Reading mutations in a minibinder against a bacterial putative endonuclease

A protein surface that mixes charged and oily side chains poses a double problem: a binder must cover the oily groups while giving a partner to any polar group it cuts off from water. The target here, a putative endonuclease from bacteria, presented such a surface to a helical minibinder of 94 residues. All structures and binding outcomes described here were predicted by computer, not measured.

Target sequence: MRQRQPAVYIMASKRNGTLYTGVTSNLPRRVWQHREGAGGFSERYDCRLLVWFEMHGTMELAIVREKQIKAGSRAKKLKLIETENPLWRDLWPDIIDGAE

Starting binder: QSDAELFEAFVKALVESFSDIGVKVSLEDMKILLQTAVDRYIEAGHSEGDAIEFARPLGNEVVDILKDSPDKNLSFEELSKLFSEVLDKALANQ

Here is the predicted structure of the unmutated complex.
Amino acid sequence: MRQRQPAVYIMASKRNGTLYTGVTSNLPRRVWQHREGAGGFSERYDCRLLVWFEMHGTMELAIVREKQIKAGSRAKKLKLIETENPLWRDLWPDIIDGAE
Amino acid sequence: QSDAELFEAFVKALVESFSDIGVKVSLEDMKILLQTAVDRYIEAGHSEGDAIEFARPLGNEVVDILKDSPDKNLSFEELSKLFSEVLDKALANQ
């Protein structure tokens, strides 16, 4: 069966740019869709950098976390990003590591 | 986790999100709304797995529209029309 790895993530348009918070059961595929503009979501055209993510054991836990982050202030989202990723690097290579 | 379990998790979470902004939608009605969206994504050429994954951000966009709306007492028909309109835009951007 298809393996699922629940995750919550933040995409950005650029350093300190527009932010998109999402949840998925397949982080590499979902981020790839954001990067390619697939899926028809208006915010995805502006937000192609994966700047933060967090793996969870279940979709229920990931969804709870996604709701918390979406409800939070922009400053709170910036703190999440800058604590682990102060340079706002695209984390895409990290999630596809070993897939090349 | 099966696609059915993922779909059910998204249904429950969206009912909660609608409730948080003062819009009441039953679990049964939310299932109908999301299944209709999933079916339309599949008809447009997406895999079932992708269609289910797209249902969450679609529902979240409807929540975002309604949280700014002065009228939170929508009929199922009104809500269905709004879901359809958001979905039409999403598919047209494809």

Each variant was made from, and compared with, the best design so far, called the parent sequence. Mutations always refer to the binder. The starting design could not be placed reliably on the target, so its contacts were unknown.

The first variant carried Pro57Glu in helix 3. It ranked worse and also lacked a reliable placement. Glutamate usually suits a helix better than proline, but that general rule brought no benefit here.

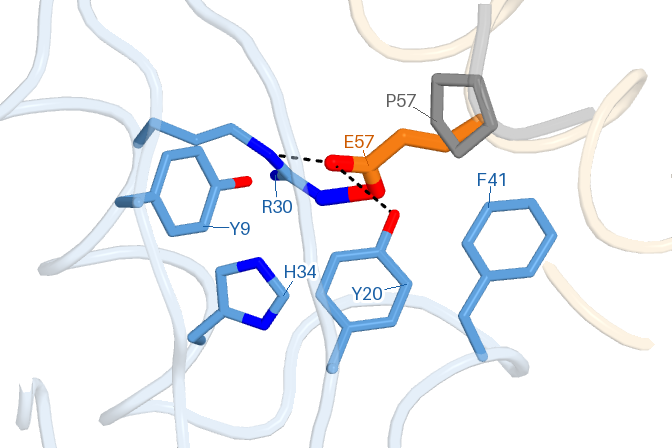
Pro57Glu with target Tyr20, Arg30, His34 and Phe41; close-ups show the old side chain in gray, the new in orange and target residues in blue. Here and below, any dashes link polar atoms that lie close in one sampled model; some don't hold up in repeat predictions, and the text doesn't count them.

Asp20Ala/Phe54Leu/Pro57Glu combined that mutation with the loss of an acid in helix 1 and an aromatic ring in helix 3. Predicted binding was worse, and no dependable contacts emerged to separate their effects.

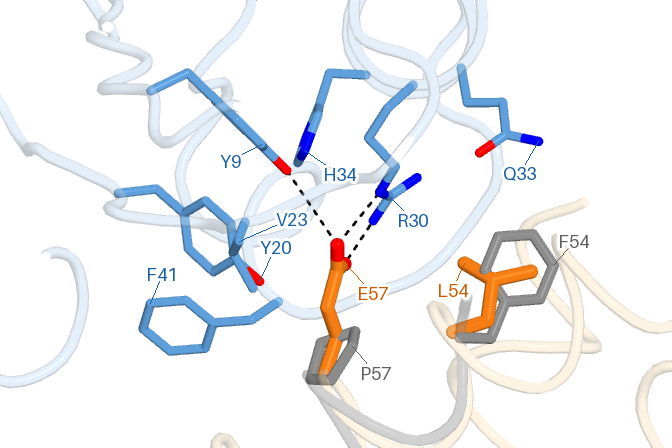
Pro57Glu and Phe54Leu with target Val23, Arg30, Gln33 and Phe41.

Glu16Gln removed a charge from helix 1 while preserving side-chain size. The variant ranked worse, and its uncertain position left the cause open.

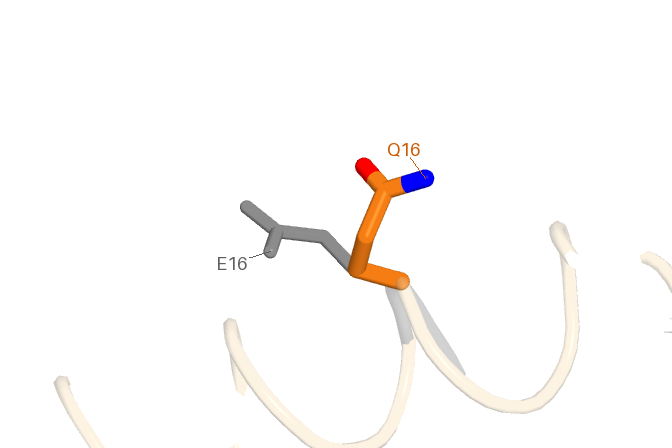
Glu16Gln, with the old binder overlaid on the new pose and no target residue nearby.

Asp50Ile exchanged an acid in helix 3 for a branched hydrocarbon. It was predicted to bind worse. A polar interaction may have been forfeited, though the model was too uncertain to show one.

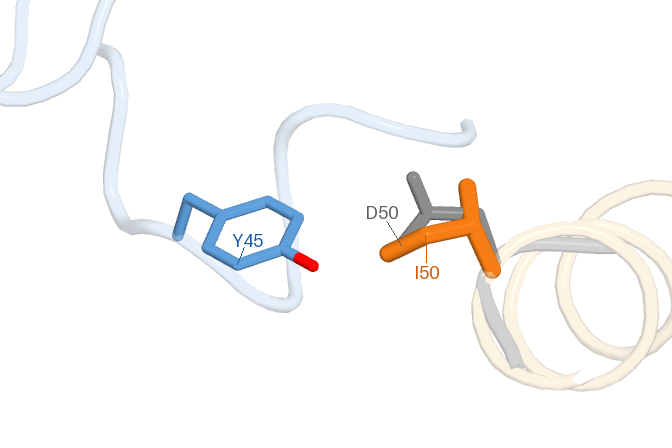
Asp50Ile with target Tyr45, the old binder overlaid on the new pose.

Lys81Glu reversed a charge in helix 4. This ranked worse than the parent sequence, with no trustworthy interface to explain why.

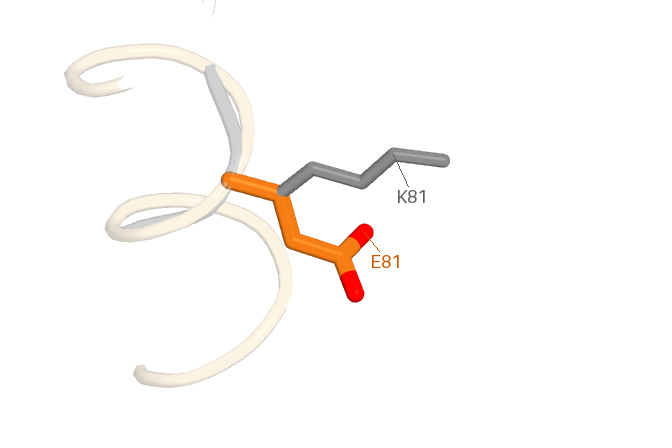
Lys81Glu, with the old binder overlaid on the new pose and no target residue nearby.

Asn60Ile made a polar position in helix 3 hydrophobic. The prediction was for worse binding, and the placement remained unresolved.

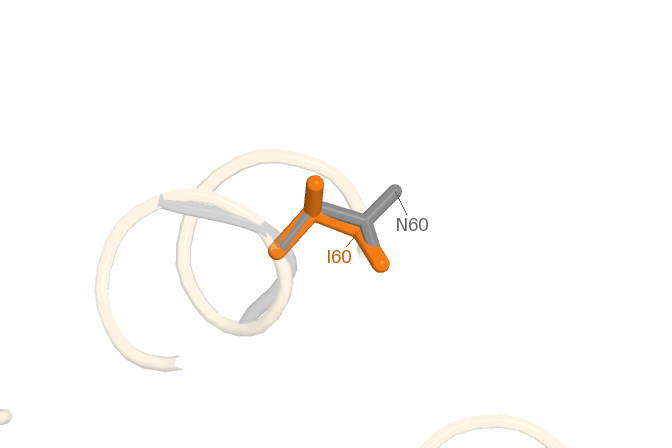
Asn60Ile, with the old binder overlaid on the new pose and no target residue nearby.

Gly49Glu added an acidic side chain to helix 3. It ranked better and became the parent sequence. The binder now had a defined position, with Glu49 lightly brushing target Arg4 and Asn26. Such faint contact hardly explained the gain, but glutamate may have steadied the helix or been drawn toward the positive arginine.

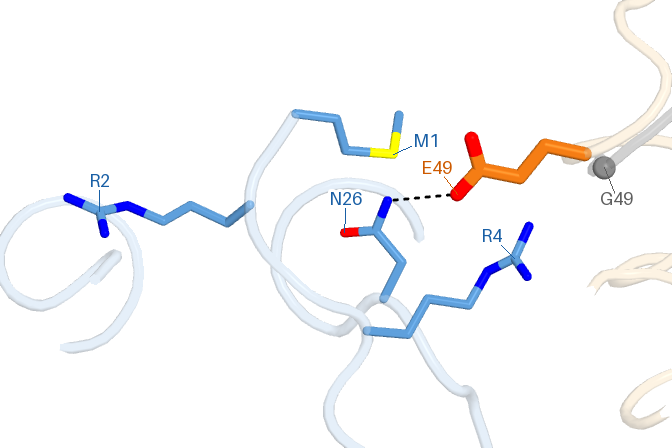
Gly49Glu with target Met1, Arg2, Arg4 and Asn26.

Next came Ala13Ser/Asp29Asn/Asn60Thr. Binder Ala13, in helix 1, had rested against target Ile63; Asp29, in helix 2, had no lasting contact; and Asn60 had grazed target Glu66 and Lys70. The variant ranked far worse and lost its defined position. A hydroxyl beside an oily isoleucine could have been costly, although the other mutations may have contributed.

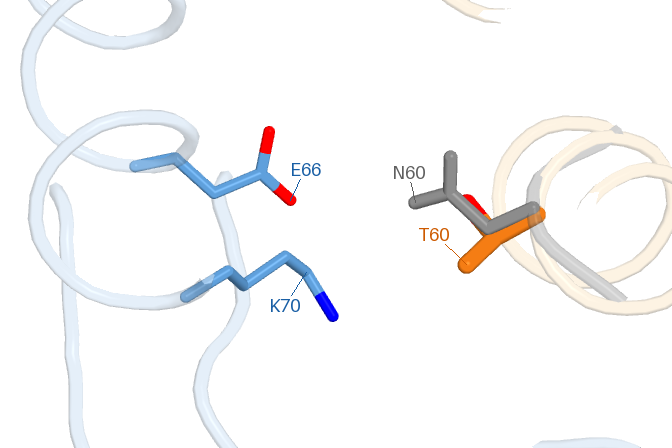
Asn60Thr with target Glu66 and Lys70, overlaid on the parent's pose.

Ser17Pro changed a helix 1 residue that just reached target Lys67. Binding was predicted to be far worse, and the complex became uncertain. Proline lacks the backbone hydrogen needed for helical hydrogen bonding, so it probably distorted this helix.

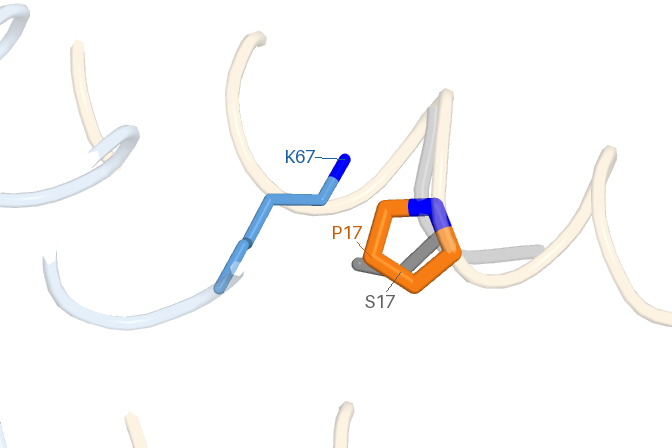
Ser17Pro with target Lys67, overlaid on the parent's pose.

Asp3Glu/Arg56Leu/Leu58Asp altered helices 1 and 3. Binder Asp3 had formed a salt bridge with target Arg4, Arg56 had lain against target Val23 while pairing with target Glu66, and Leu58 had touched target Phe41. The combination ranked worse and could not be placed reliably. Losing the partner for target Glu66 and setting a charge beside an aromatic ring were both plausible causes.

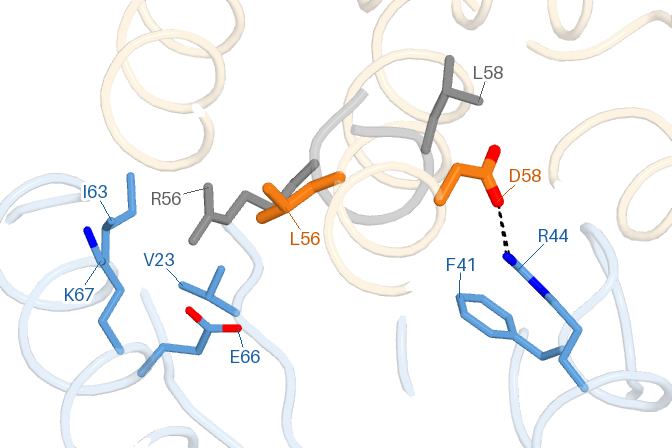
Arg56Leu and Leu58Asp with target Val23, Phe41 and Glu66.

Leu87Trp enlarged a helix 4 residue that had no persistent contact with the target. It ranked far worse, leaving no clear binding arrangement. Interface contacts did not explain this; the bulky ring may have disturbed the binder's own packing.

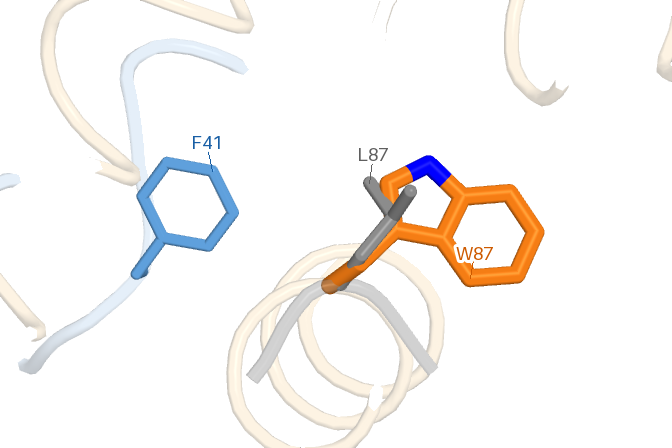
Leu87Trp with target Phe41, overlaid on the parent's pose.

Gln1Ile/Asp20Gln/Asp50Tyr changed three polar residues. Binder Gln1 had made a backbone hydrogen bond to target Arg4, Asp20 had paired with target Lys67, and Asp50 had formed a salt bridge to target Arg29 and a hydrogen bond to target Gln33. The variant was predicted to bind far worse, with no dependable placement. Removing acids that faced basic residues was a likely cost, though no single mutation could be blamed.

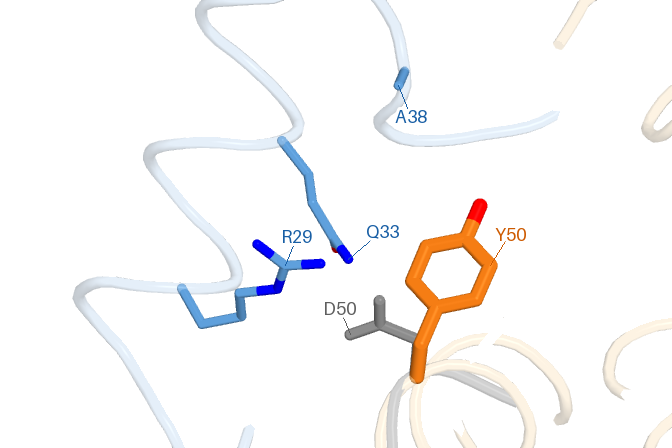
Asp50Tyr with target Arg29, Gln33 and Ala38, overlaid on the parent's pose.

Leu6Ser replaced a helix 1 side chain that nestled against target Met59. The ranking was far worse, and the interface was no longer defined. Small, polar serine presumably could not cover the methionine as leucine had.

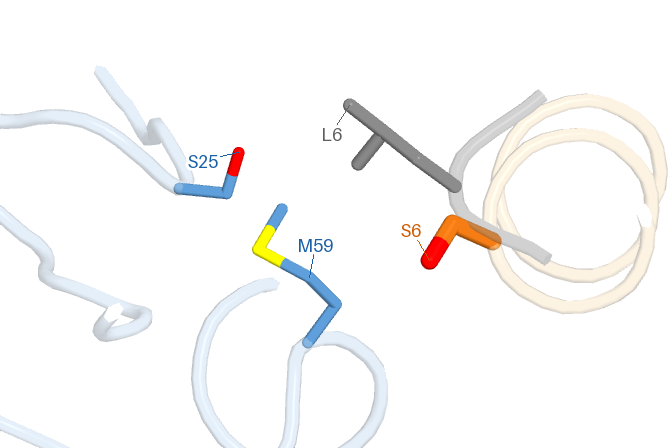
Leu6Ser with target Ser25 and Met59, overlaid on the parent's pose.

Arg56Tyr exchanged the helix 3 arginine that touched target Val23 and formed a salt bridge with target Glu66. This variant was predicted to bind far better, and the mutation joined Gly49Glu in the parent sequence. Tyr56 packed against both target residues and hydrogen-bonded to the glutamate. Target Lys67 also gained a backbone hydrogen bond with binder Ala13 and a hydrogen bond with binder Ser17. The rigid ring probably supplied a better packing surface while its hydroxyl preserved a polar link, something the earlier leucine could not offer.

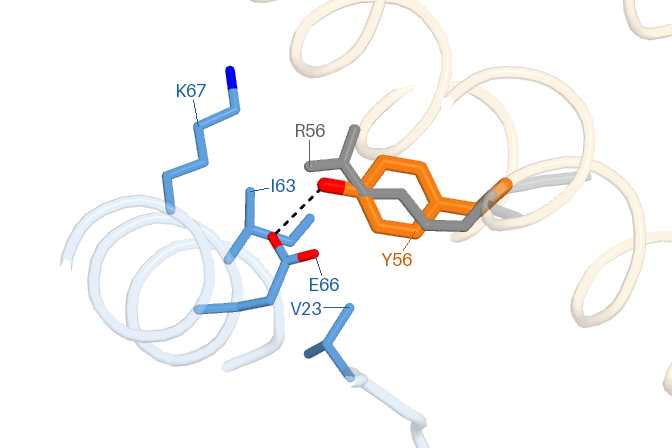
Arg56Tyr with target Val23, Ile63, Glu66 and Lys67.

Glu53Arg reversed a charge in helix 3. The glutamate had leaned on target Thr24 and hydrogen-bonded to target Thr24 and Ser25, including the serine's backbone. The variant ranked far worse and had no reliable placement. A carboxylate accepts hydrogen bonds from hydroxyls and backbone amides, a role that arginine, a donor, was unlikely to fill.

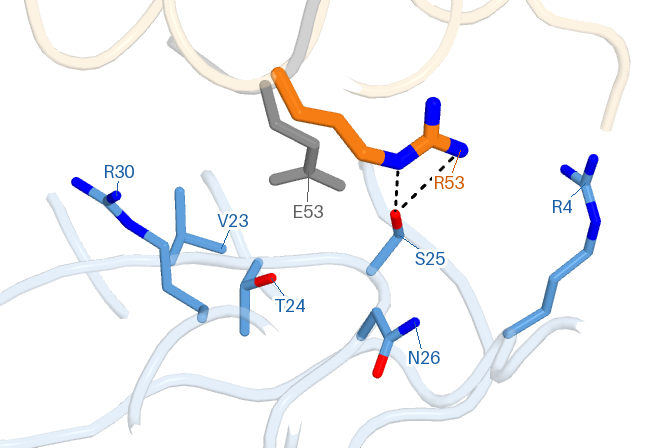
Glu53Arg with target Arg4, Thr24, Ser25 and Arg30.

Leu58Ala/Val86Thr/Lys89Glu changed residues in helices 3 and 4, none of which held a steady target contact in the current parent sequence. It ranked better, and all three mutations were carried forward. Binder Ala58 and Thr86 now met target Phe41, binder Pro57 lost its contact with that ring, and Glu89 had no stable partner on the target. The smaller residue at position 58 may have let the ring settle between the helices, but no mutation was tested alone.

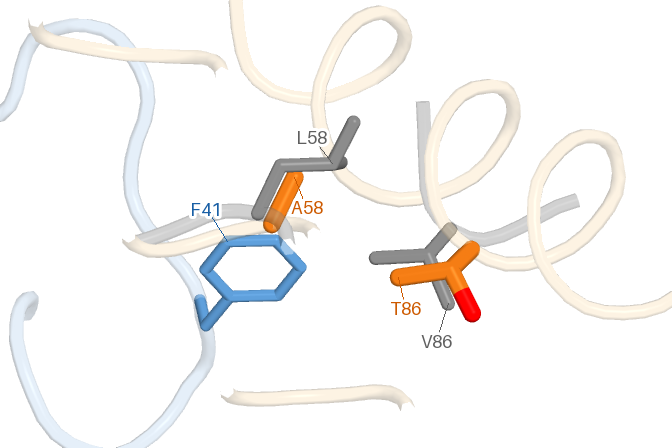
Val86Thr and Leu58Ala with target Phe41.

In Phe10Ala/Phe54Thr/Asn60Asp, binder Phe10 had covered target Met59 and Ile63, Phe54 had lain along target Arg30, Gln33 and Gly39, and Asn60 had skimmed target Glu66 and Lys70. Predicted binding was far worse. The binder shifted: Ala10 scarcely reached target Ile63, Thr54 kept no steady contact, and Asp60 paired with target Lys70 but sat near the like charge of target Glu66.

Elsewhere, binder Ala9 and Glu53 gained packing against target Glu60 and Ser25, respectively, and binder Asp20 paired with target Lys67. Binder Gln1 and Asp3 released target Arg4, and Gln1 also left target Met59. The new salt bridges apparently could not repay the lost aromatic packing, though the three mutations' effects were inseparable.

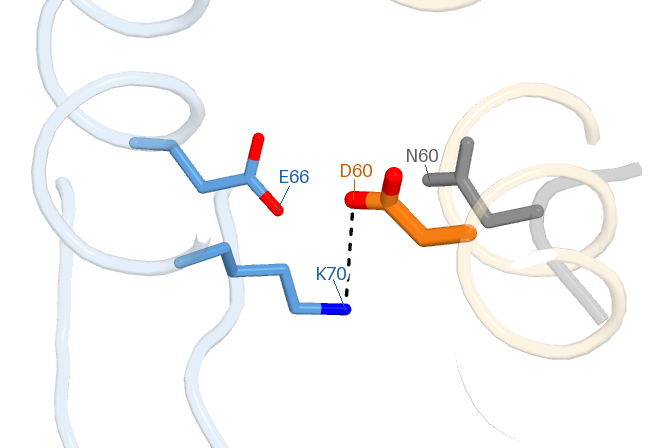
Asn60Asp with target Glu66 and Lys70.

Glu53Lys put an amine in place of the carboxylate bonded to target Thr24 and Ser25. It ranked far worse, and its position on the target was uncertain. As with arginine, the likely reason was the loss of a hydrogen-bond acceptor, perhaps compounded by repulsion from target Arg30.

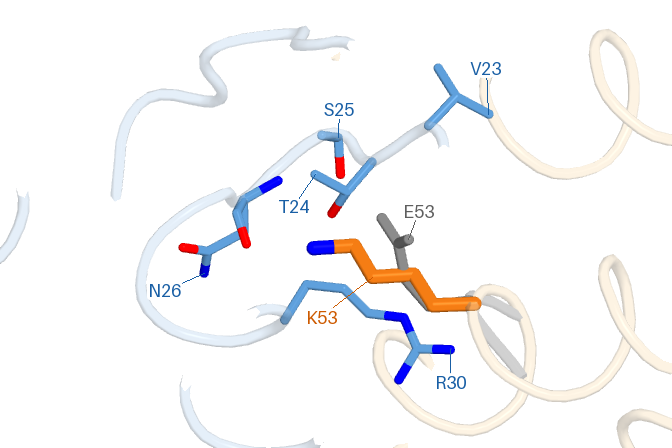
Glu53Lys with target Thr24, Ser25 and Arg30, overlaid on the parent's pose.

The best design therefore carried Gly49Glu/Arg56Tyr/Leu58Ala/Val86Thr/Lys89Glu. It ranked far better than the start, and its interface was predicted with confidence.

Final binder: QSDAELFEAFVKALVESFSDIGVKVSLEDMKILLQTAVDRYIEAGHSEEDAIEFAYPAGNEVVDILKDSPDKNLSFEELSKLFSETLDEALANQ

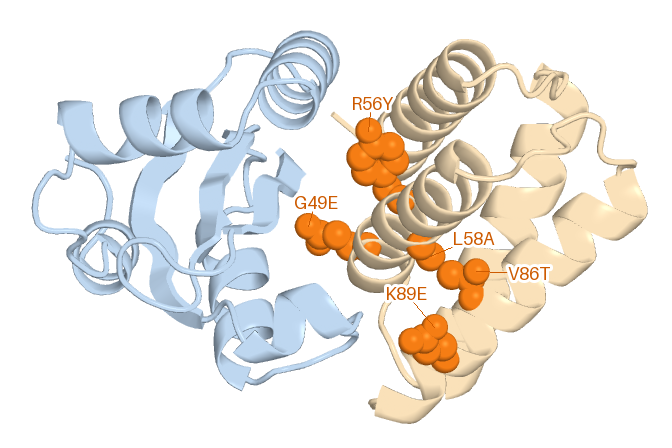
The final complex, with the target in pale blue, the binder in pale orange and side chains that differ from the start as orange spheres.

The predictions favored a binder with acids facing this target's basic and hydrogen-donating groups. Binder Glu53 at target Thr24 and Ser25 was the clearest case. In the final model, binder Asp3 and Glu49 also paired with target Arg4, Asp50 with target Arg29, and Glu16 with target Lys67.

They also favored hydrophobic cover from binder Leu6, Phe10 and Ala13 over target Met59 and Ile63, and an aromatic ring at binder position 54. Position 56 did best with tyrosine, which served both oily Val23 and acidic Glu66 on the target. Around target Phe41, the preferred design placed compact Ala58, Thr86 and Ala90 alongside Glu61, although their individual contributions were untested.

The predictions argued against a positive charge at binder position 53, a small polar residue at 6, proline at 17 and a bulky ring at 87. Less directly, they also disfavored trimming the interface phenylalanines or removing acids that faced the target's positive charges.